# Mutating a minibinder against a Massilia pesticin immunity protein

The most distinctive residue of this site was a loop arginine on the target, which the starting binder engaged through aromatic packing and through both backbone and side-chain hydrogen bonds. The target was a pesticin immunity protein from Massilia, possibly one domain of it, and the binder had 68 residues. All complexes here were modelled, and all binding outcomes were predicted from them rather than measured.

Target sequence: MLAAAFVAAPACAADLTSYFPASGAAQFLVANFDLASIRSSFGPRRTLEQRTFASLGLVPTKVTQDEIEFDGADWLYSLKVLRRGDLNGDGIEDLEVCFVDKAKGASYNSQQALLVTRYSDSSLAVALRFAVTGCETFAN

Starting binder: GIYEVYVFLFKDRKDGKFFFNITDYDTDNEDDLDEFEEKIQAEFDEMSEEELEELAKQGVTKFTIELA

That arginine, R129, met F19, F20 and N21 on the binder's second strand. The binder's first strand lay against target A36, L48 and V126, and the intervening loop reached target G89, D90 and Y119. Each design was made from the current lead, initially this starting sequence.

## 1. K14D+N21Y

Binder K14, in the loop, hydrogen-bonded to the backbone of target G89 and rested against D90. Binder N21 bonded to target R129 and the backbone of A36 and S37. Relative to the current lead, the pair was predicted to make a much poorer binder.

No reliable pose emerged. Aspartate may have been repelled by D90, and tyrosine was probably too large to replace a small amide held against the target backbone.

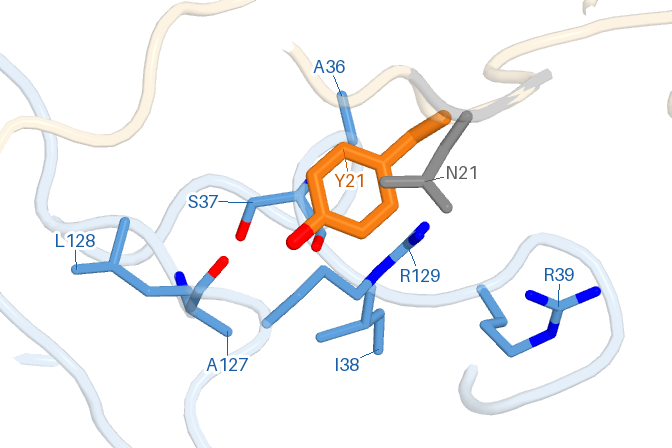
N21Y is laid onto the earlier pose near target A36, S37, I38 and R129, with the old side chain gray, the new one orange and the target blue. Only one of the repeated predictions is pictured each time, with dashes for its possible hydrogen bonds; only those that persist from model to model count as bonds in the text.

## 2. F19L+D24E

On the second strand, binder F19 lay against target L128 and R129, while D24 only grazed target R46, T47 and L48. The predicted call was sharply reduced binding.

The binder could not be placed with confidence. Losing an aromatic face beside the arginine was a plausible cause, though the longer acid could also have contributed.

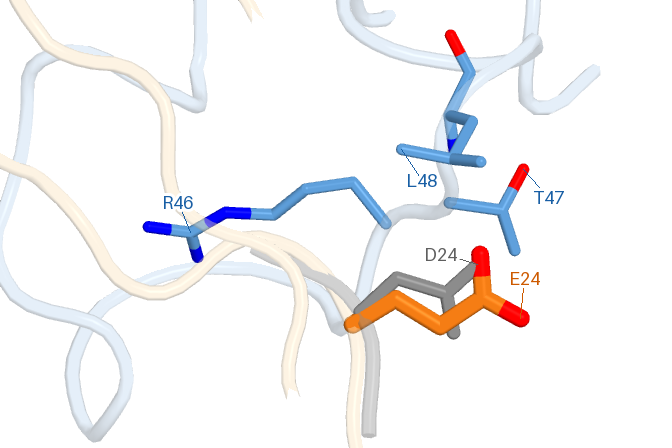
D24E is overlaid on the earlier pose beside target R46, T47 and L48.

## 3. F8Y+F10Q

Both mutations fell on the binder's first strand, where F8 touched target A36 and F10 touched target V126. Modelled binding was greatly weakened against the current lead.

Y8 met target S37 and V126, and Q10 hydrogen-bonded to the backbone of target A127. Binder T23 gained a bond to target A36, while R13 lost its bond to target Y119. The new polar contacts apparently did not repay the loss of hydrophobic character.

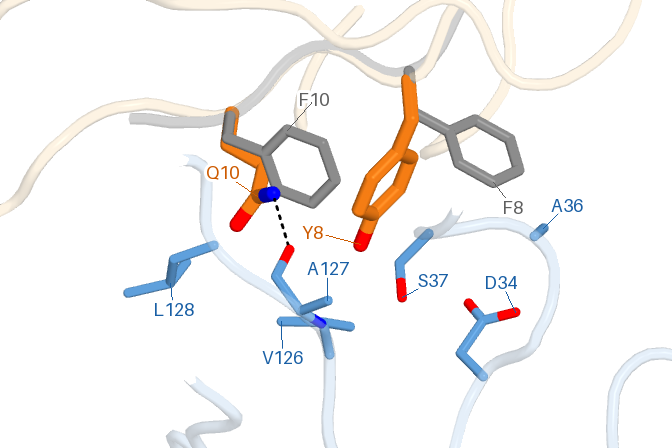
F8Y+F10Q is shown near target A36, S37, V126 and A127, with the old binder laid onto the new pose.

## 4. F8Y+E46S

The mutation of binder F8, next to target A36, was now paired with one at E46, a first-helix residue without lasting target contact. Compared with the current lead, this was expected to give a far poorer binder.

The pose was uncertain. With F8Y in both this design and the previous one, suspicion fell on its added hydroxyl, although it was never tested alone.

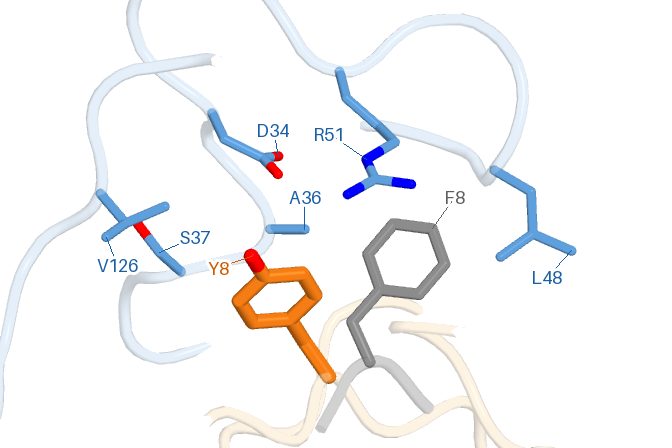
F8Y appears with target A36, S37, R51 and V126.

## 5. D12N+K14R

Binder D12, on the first strand, brushed target Y119 and L128, and K14 sat against target G89 and D90. The prediction was a large drop in binding.

There was no dependable pose to explain it. Both swaps looked conservative, but one removed a charge and the other put a broader guanidinium group where lysine had met the target backbone.

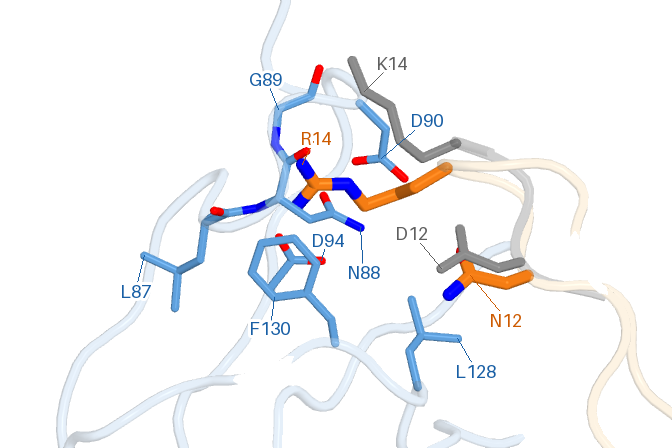
D12N+K14R is superimposed on the earlier pose near target N88, G89, D90 and L128.

## 6. R13A+N21A

Binder R13, in the loop, leaned on target Y119 and made a backbone hydrogen bond to it. N21 bridged target A36, S37 and R129. Computed binding fell far below that of the current lead.

No convincing complex resulted. Alanine could not supply the hydrogen bonds of the asparagine side chain, which made N21A a likely contributor.

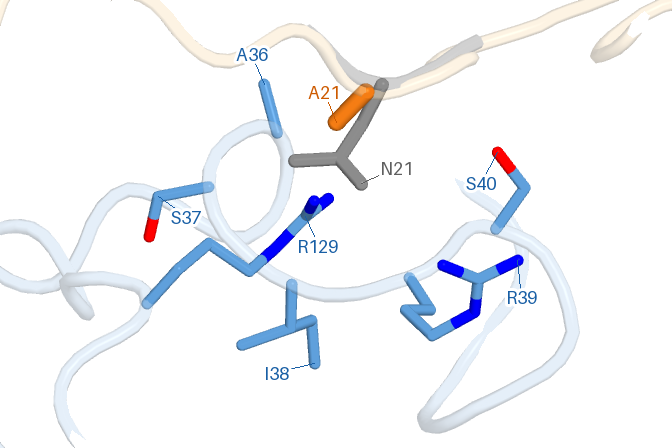
N21A is placed on the earlier pose among target A36, S37, I38 and R129.

## 7. R13M+D28M

Methionine replaced both binder R13, beside target Y119, and D28, a loop residue then without a stable target partner. Relative to the current lead, the result was predicted to be a roughly equivalent binder, and it was not kept.

M13 preserved the packing and backbone bond with Y119, suggesting that a positive charge was dispensable there. Elsewhere, gains such as binder F10 reaching target D34 came with losses such as the salt bridge from binder E37 to target R39.

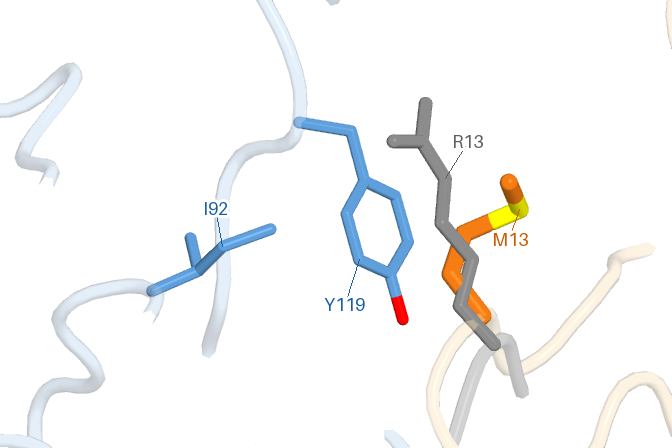
R13M is shown beside target I92 and Y119.

## 8. N21A+D24H

This design changed binder N21, the partner of target A36, S37 and R129, and D24, at the fringe of target R46 to L48. The predicted call was much weaker binding.

The model gave no trustworthy placement. Removal of the N21 amide was again a reasonable explanation, with the histidine's share unknown.

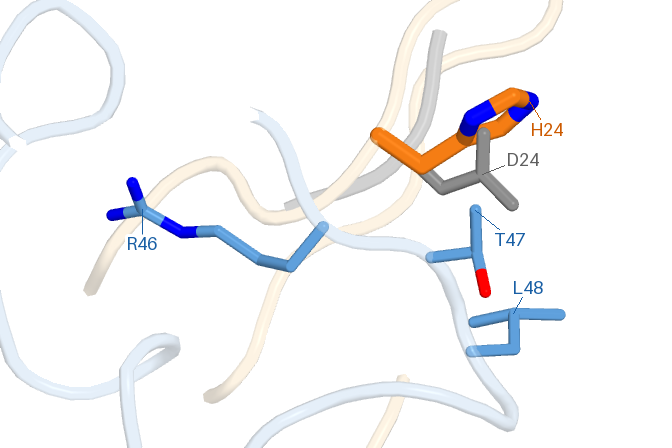
D24H is laid onto the earlier pose next to target R46, T47 and L48.

## 9. N21Y+D24T

The same binder positions, the hydrogen-bonded N21 and the lightly engaged D24, became tyrosine and threonine. Binding was computed to be severely weakened relative to the current lead.

The pose again remained unresolved. Every design that shrank or enlarged N21 had fared badly, which pointed to a need for asparagine's size and bonding, though each carried a second mutation.

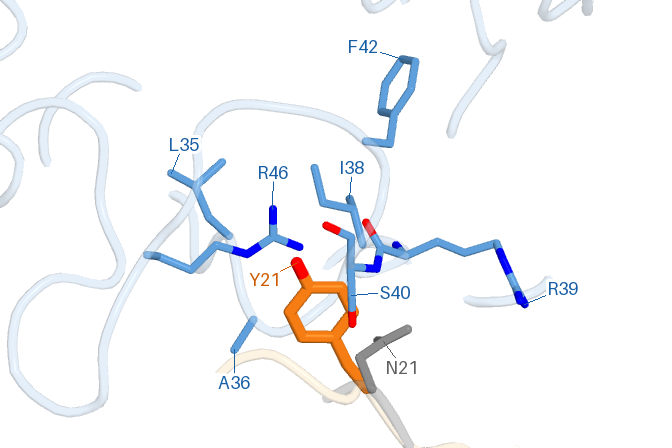
N21Y is overlaid on the earlier pose near target A36, I38, R39 and S40.

## 10. F10S+T23Y

Binder F10 covered target V126, and T23, on the second strand, touched target A36. These mutations were predicted to make a far poorer binder than the current lead.

S10 made no lasting contact. Y23 reached target A36, T47 and L48, and binder F8 picked up V126, but this extra packing seemingly could not replace the ring at position 10.

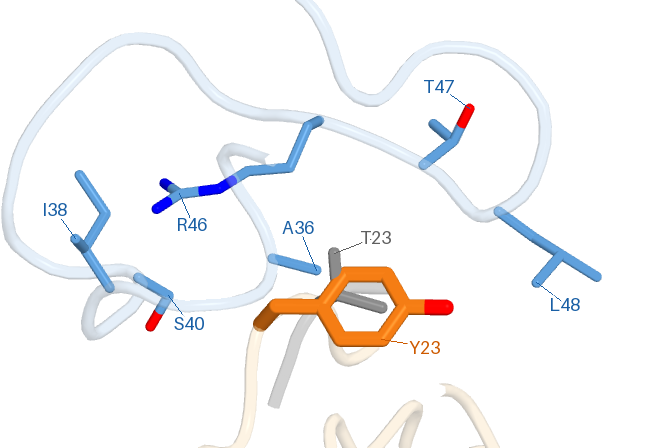
T23Y appears among target A36, R46, T47 and L48.

## 11. F8L+K14M

Leucine replaced binder F8, next to target A36, and methionine replaced K14, which bonded to the backbone of target G89. The prediction was reduced binding.

L8 touched target R51 instead. M14 lay along target N88, G89 and D90 without the hydrogen bond. Losing lysine's amine, which could also attract D90, may have been the cost, but the two effects were not separated.

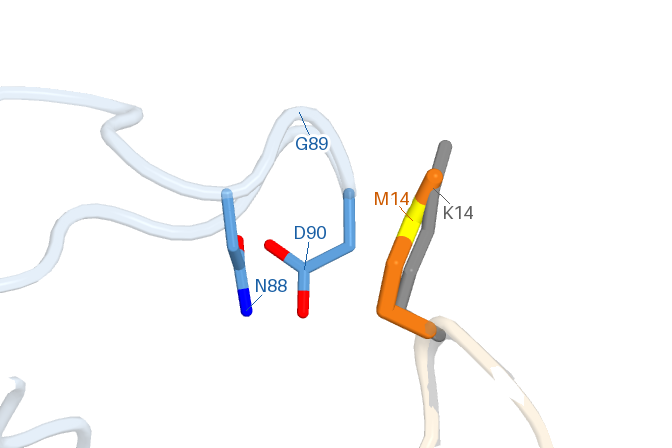
K14M is shown against target N88, G89 and D90.

## 12. L9V+K57E

Neither binder L9, on the first strand, nor K57, on the second helix, had a persistent target contact. Predicted binding improved, and this design became the current lead.

The new residues also stayed off the target, but binder D12 now packed against target L128, and N21 gained a bond to the backbone of target I38. Direct contacts did not explain the gain. Valine's preference for strands may have helped settle the binding face.

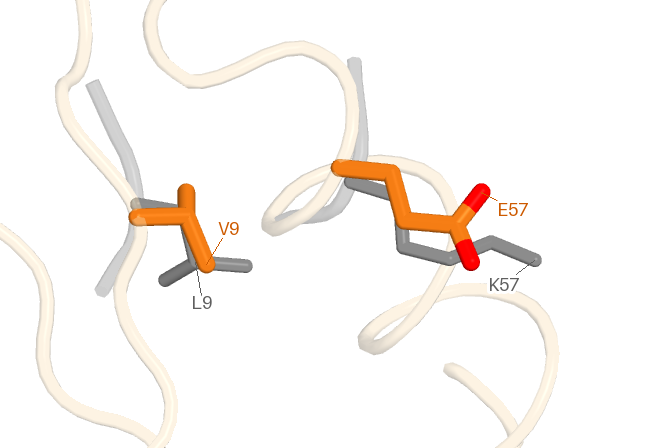
L9V+K57E is shown with no target residue close enough to draw.

## 13. R13L+F19W

In the new lead, binder R13 still met target Y119, and F19 lay on target L128 and R129. Relative to that lead, the pair was expected to make a poorer binder.

L13 kept the Y119 contacts, and W19 extended to target S37 and A127. However, binder D12 lost target L128, K14 lost its packing with target G89, and Y25 lost a backbone bond to target R45. The larger ring may have nudged the binder out of position.

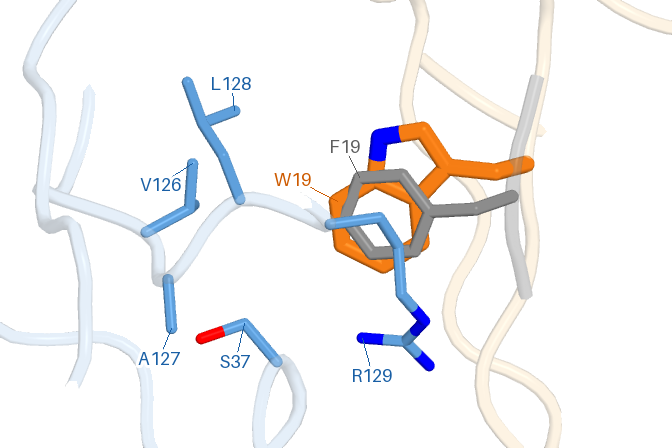
F19W appears with target S37, A127, L128 and R129.

## 14. F8V+G16K

Binder F8 now touched target A36 and S37, while G16, on the second strand, had no regular target partner. The predicted call was enhanced binding, and both mutations joined the current lead.

V8 contacted target A36 and R51, and binder F10 traded target Y119 and L128 for D34, A36 and S37. The smaller valine plausibly made room for that ring. K16 stayed off the target, but replacing a flexible glycine could have steadied the strand.

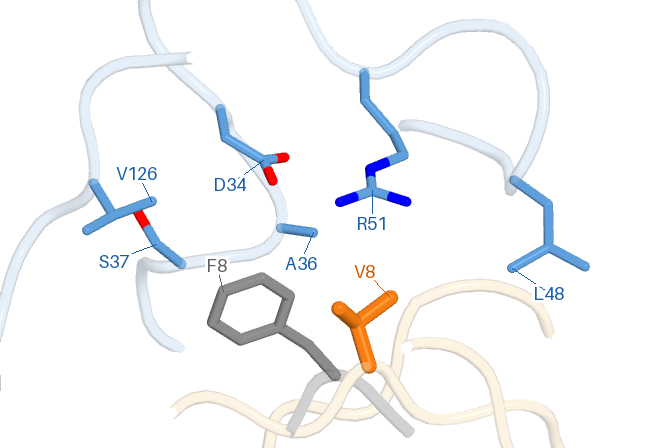
F8V is shown near target D34, A36, S37 and R51.

## 15. V8A+Y25F

Binder V8 sat against target A36 and R51. Y25, in a loop, rested on target R45 and made a backbone bond to it. Modelled binding weakened relative to the current lead.

A8 scarcely reached its partners, suggesting that alanine was too small. F25 kept its R45 contacts, but binder D28 lost the salt bridge it had by then formed with R45, and T23 lost target L48, so either mutation could have mattered.

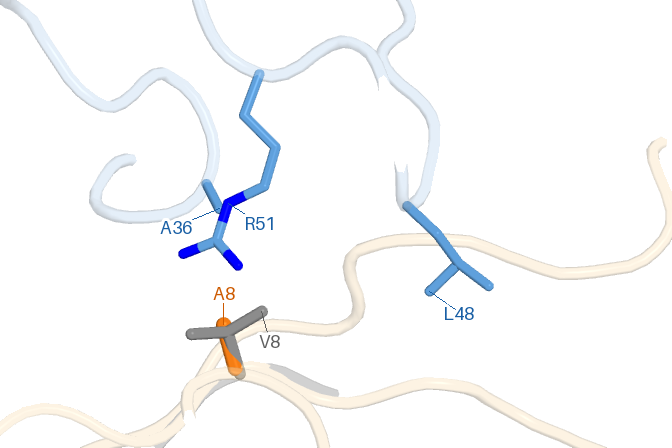
V8A appears beside target A36, L48 and R51.

## 16. Y25E+D28N

Both binder loop residues engaged target R45, Y25 through packing and a backbone bond, and D28 through the salt bridge. The mutations were predicted to give a poorer binder than the current lead.

Neither new residue held onto the target, and binder D24 lost its bond to the backbone of target L48. New contacts from binder L33 and D34 to target R39 apparently did not compensate. Moving the negative charge to position 25 had not preserved the grip on R45.

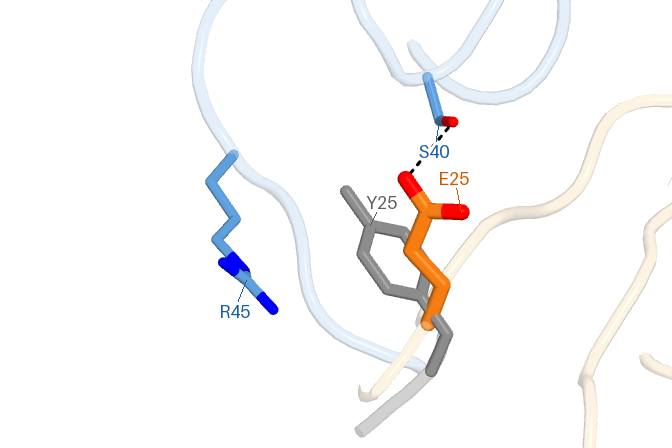
Y25E is shown with target S40 and R45.

## 17. D24R+T27S

Binder D24 by now lay against target T47 and L48 and bonded to the L48 backbone. T27, in the loop, made a backbone bond to target R45. The predicted call was reduced binding.

R24 kept only the L48 packing, S27 disengaged, and binder K14 and N21 lost bonds to target G89 and I38, respectively. Arginine probably suited this spot poorly, since its side chain could not accept a hydrogen bond and brought positive charge near target R45 and R46. T27S may have loosened the loop too.

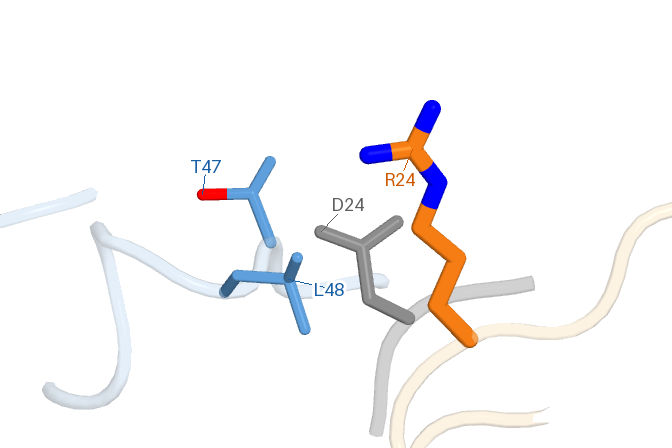
D24R appears next to target T47 and L48.

## The resulting binder

The best was design 14, carrying F8V+L9V+G16K+K57E. It was predicted to bind far better than the start, with a confidently modelled interface.

Final sequence: GIYEVYVVVFKDRKDKKFFFNITDYDTDNEDDLDEFEEKIQAEFDEMSEEELEELAEQGVTKFTIELA

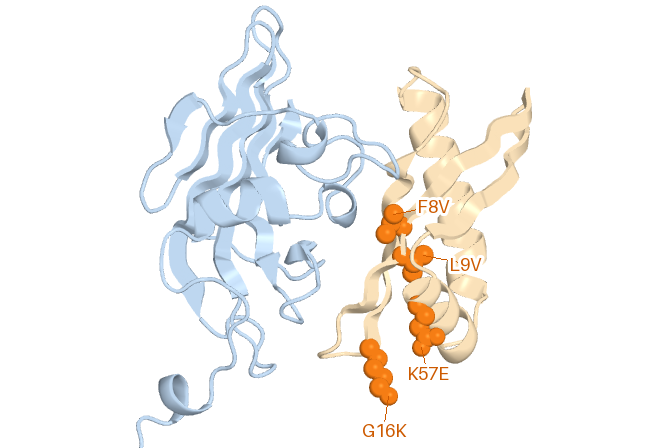
The whole final complex shows the target in pale blue and the binder in pale orange, with side chains that differ from the start as orange spheres.

## What this target wanted from a binder

Because mutations came in pairs, preferences at single positions remained inferences. At the centre, the predictions favored binder N21, bonding to target R129 and the backbone of A36 to I38, and F19 against target L128 and R129. Backbone bonds from binder F20 and I22 to target R129 and S40 supported them. On the first strand, they favored phenylalanine at 10 beside a compact valine at 8, with V9, K16 and E57 carried along off the interface.

At the edges, the predictions favored binder K14 at target G89 and D90, D24 at the target L48 backbone, and Y25, T27 and D28 around target R45. Binder position 13 seemed to need packing against target Y119 more than charge.

The predictions argued against replacing binder N21 or K14, resizing F19, putting polar residues at 10, using tyrosine or alanine at 8, or removing the acid at 24. Extra contacts from a bulkier side chain were no assurance of better predicted binding.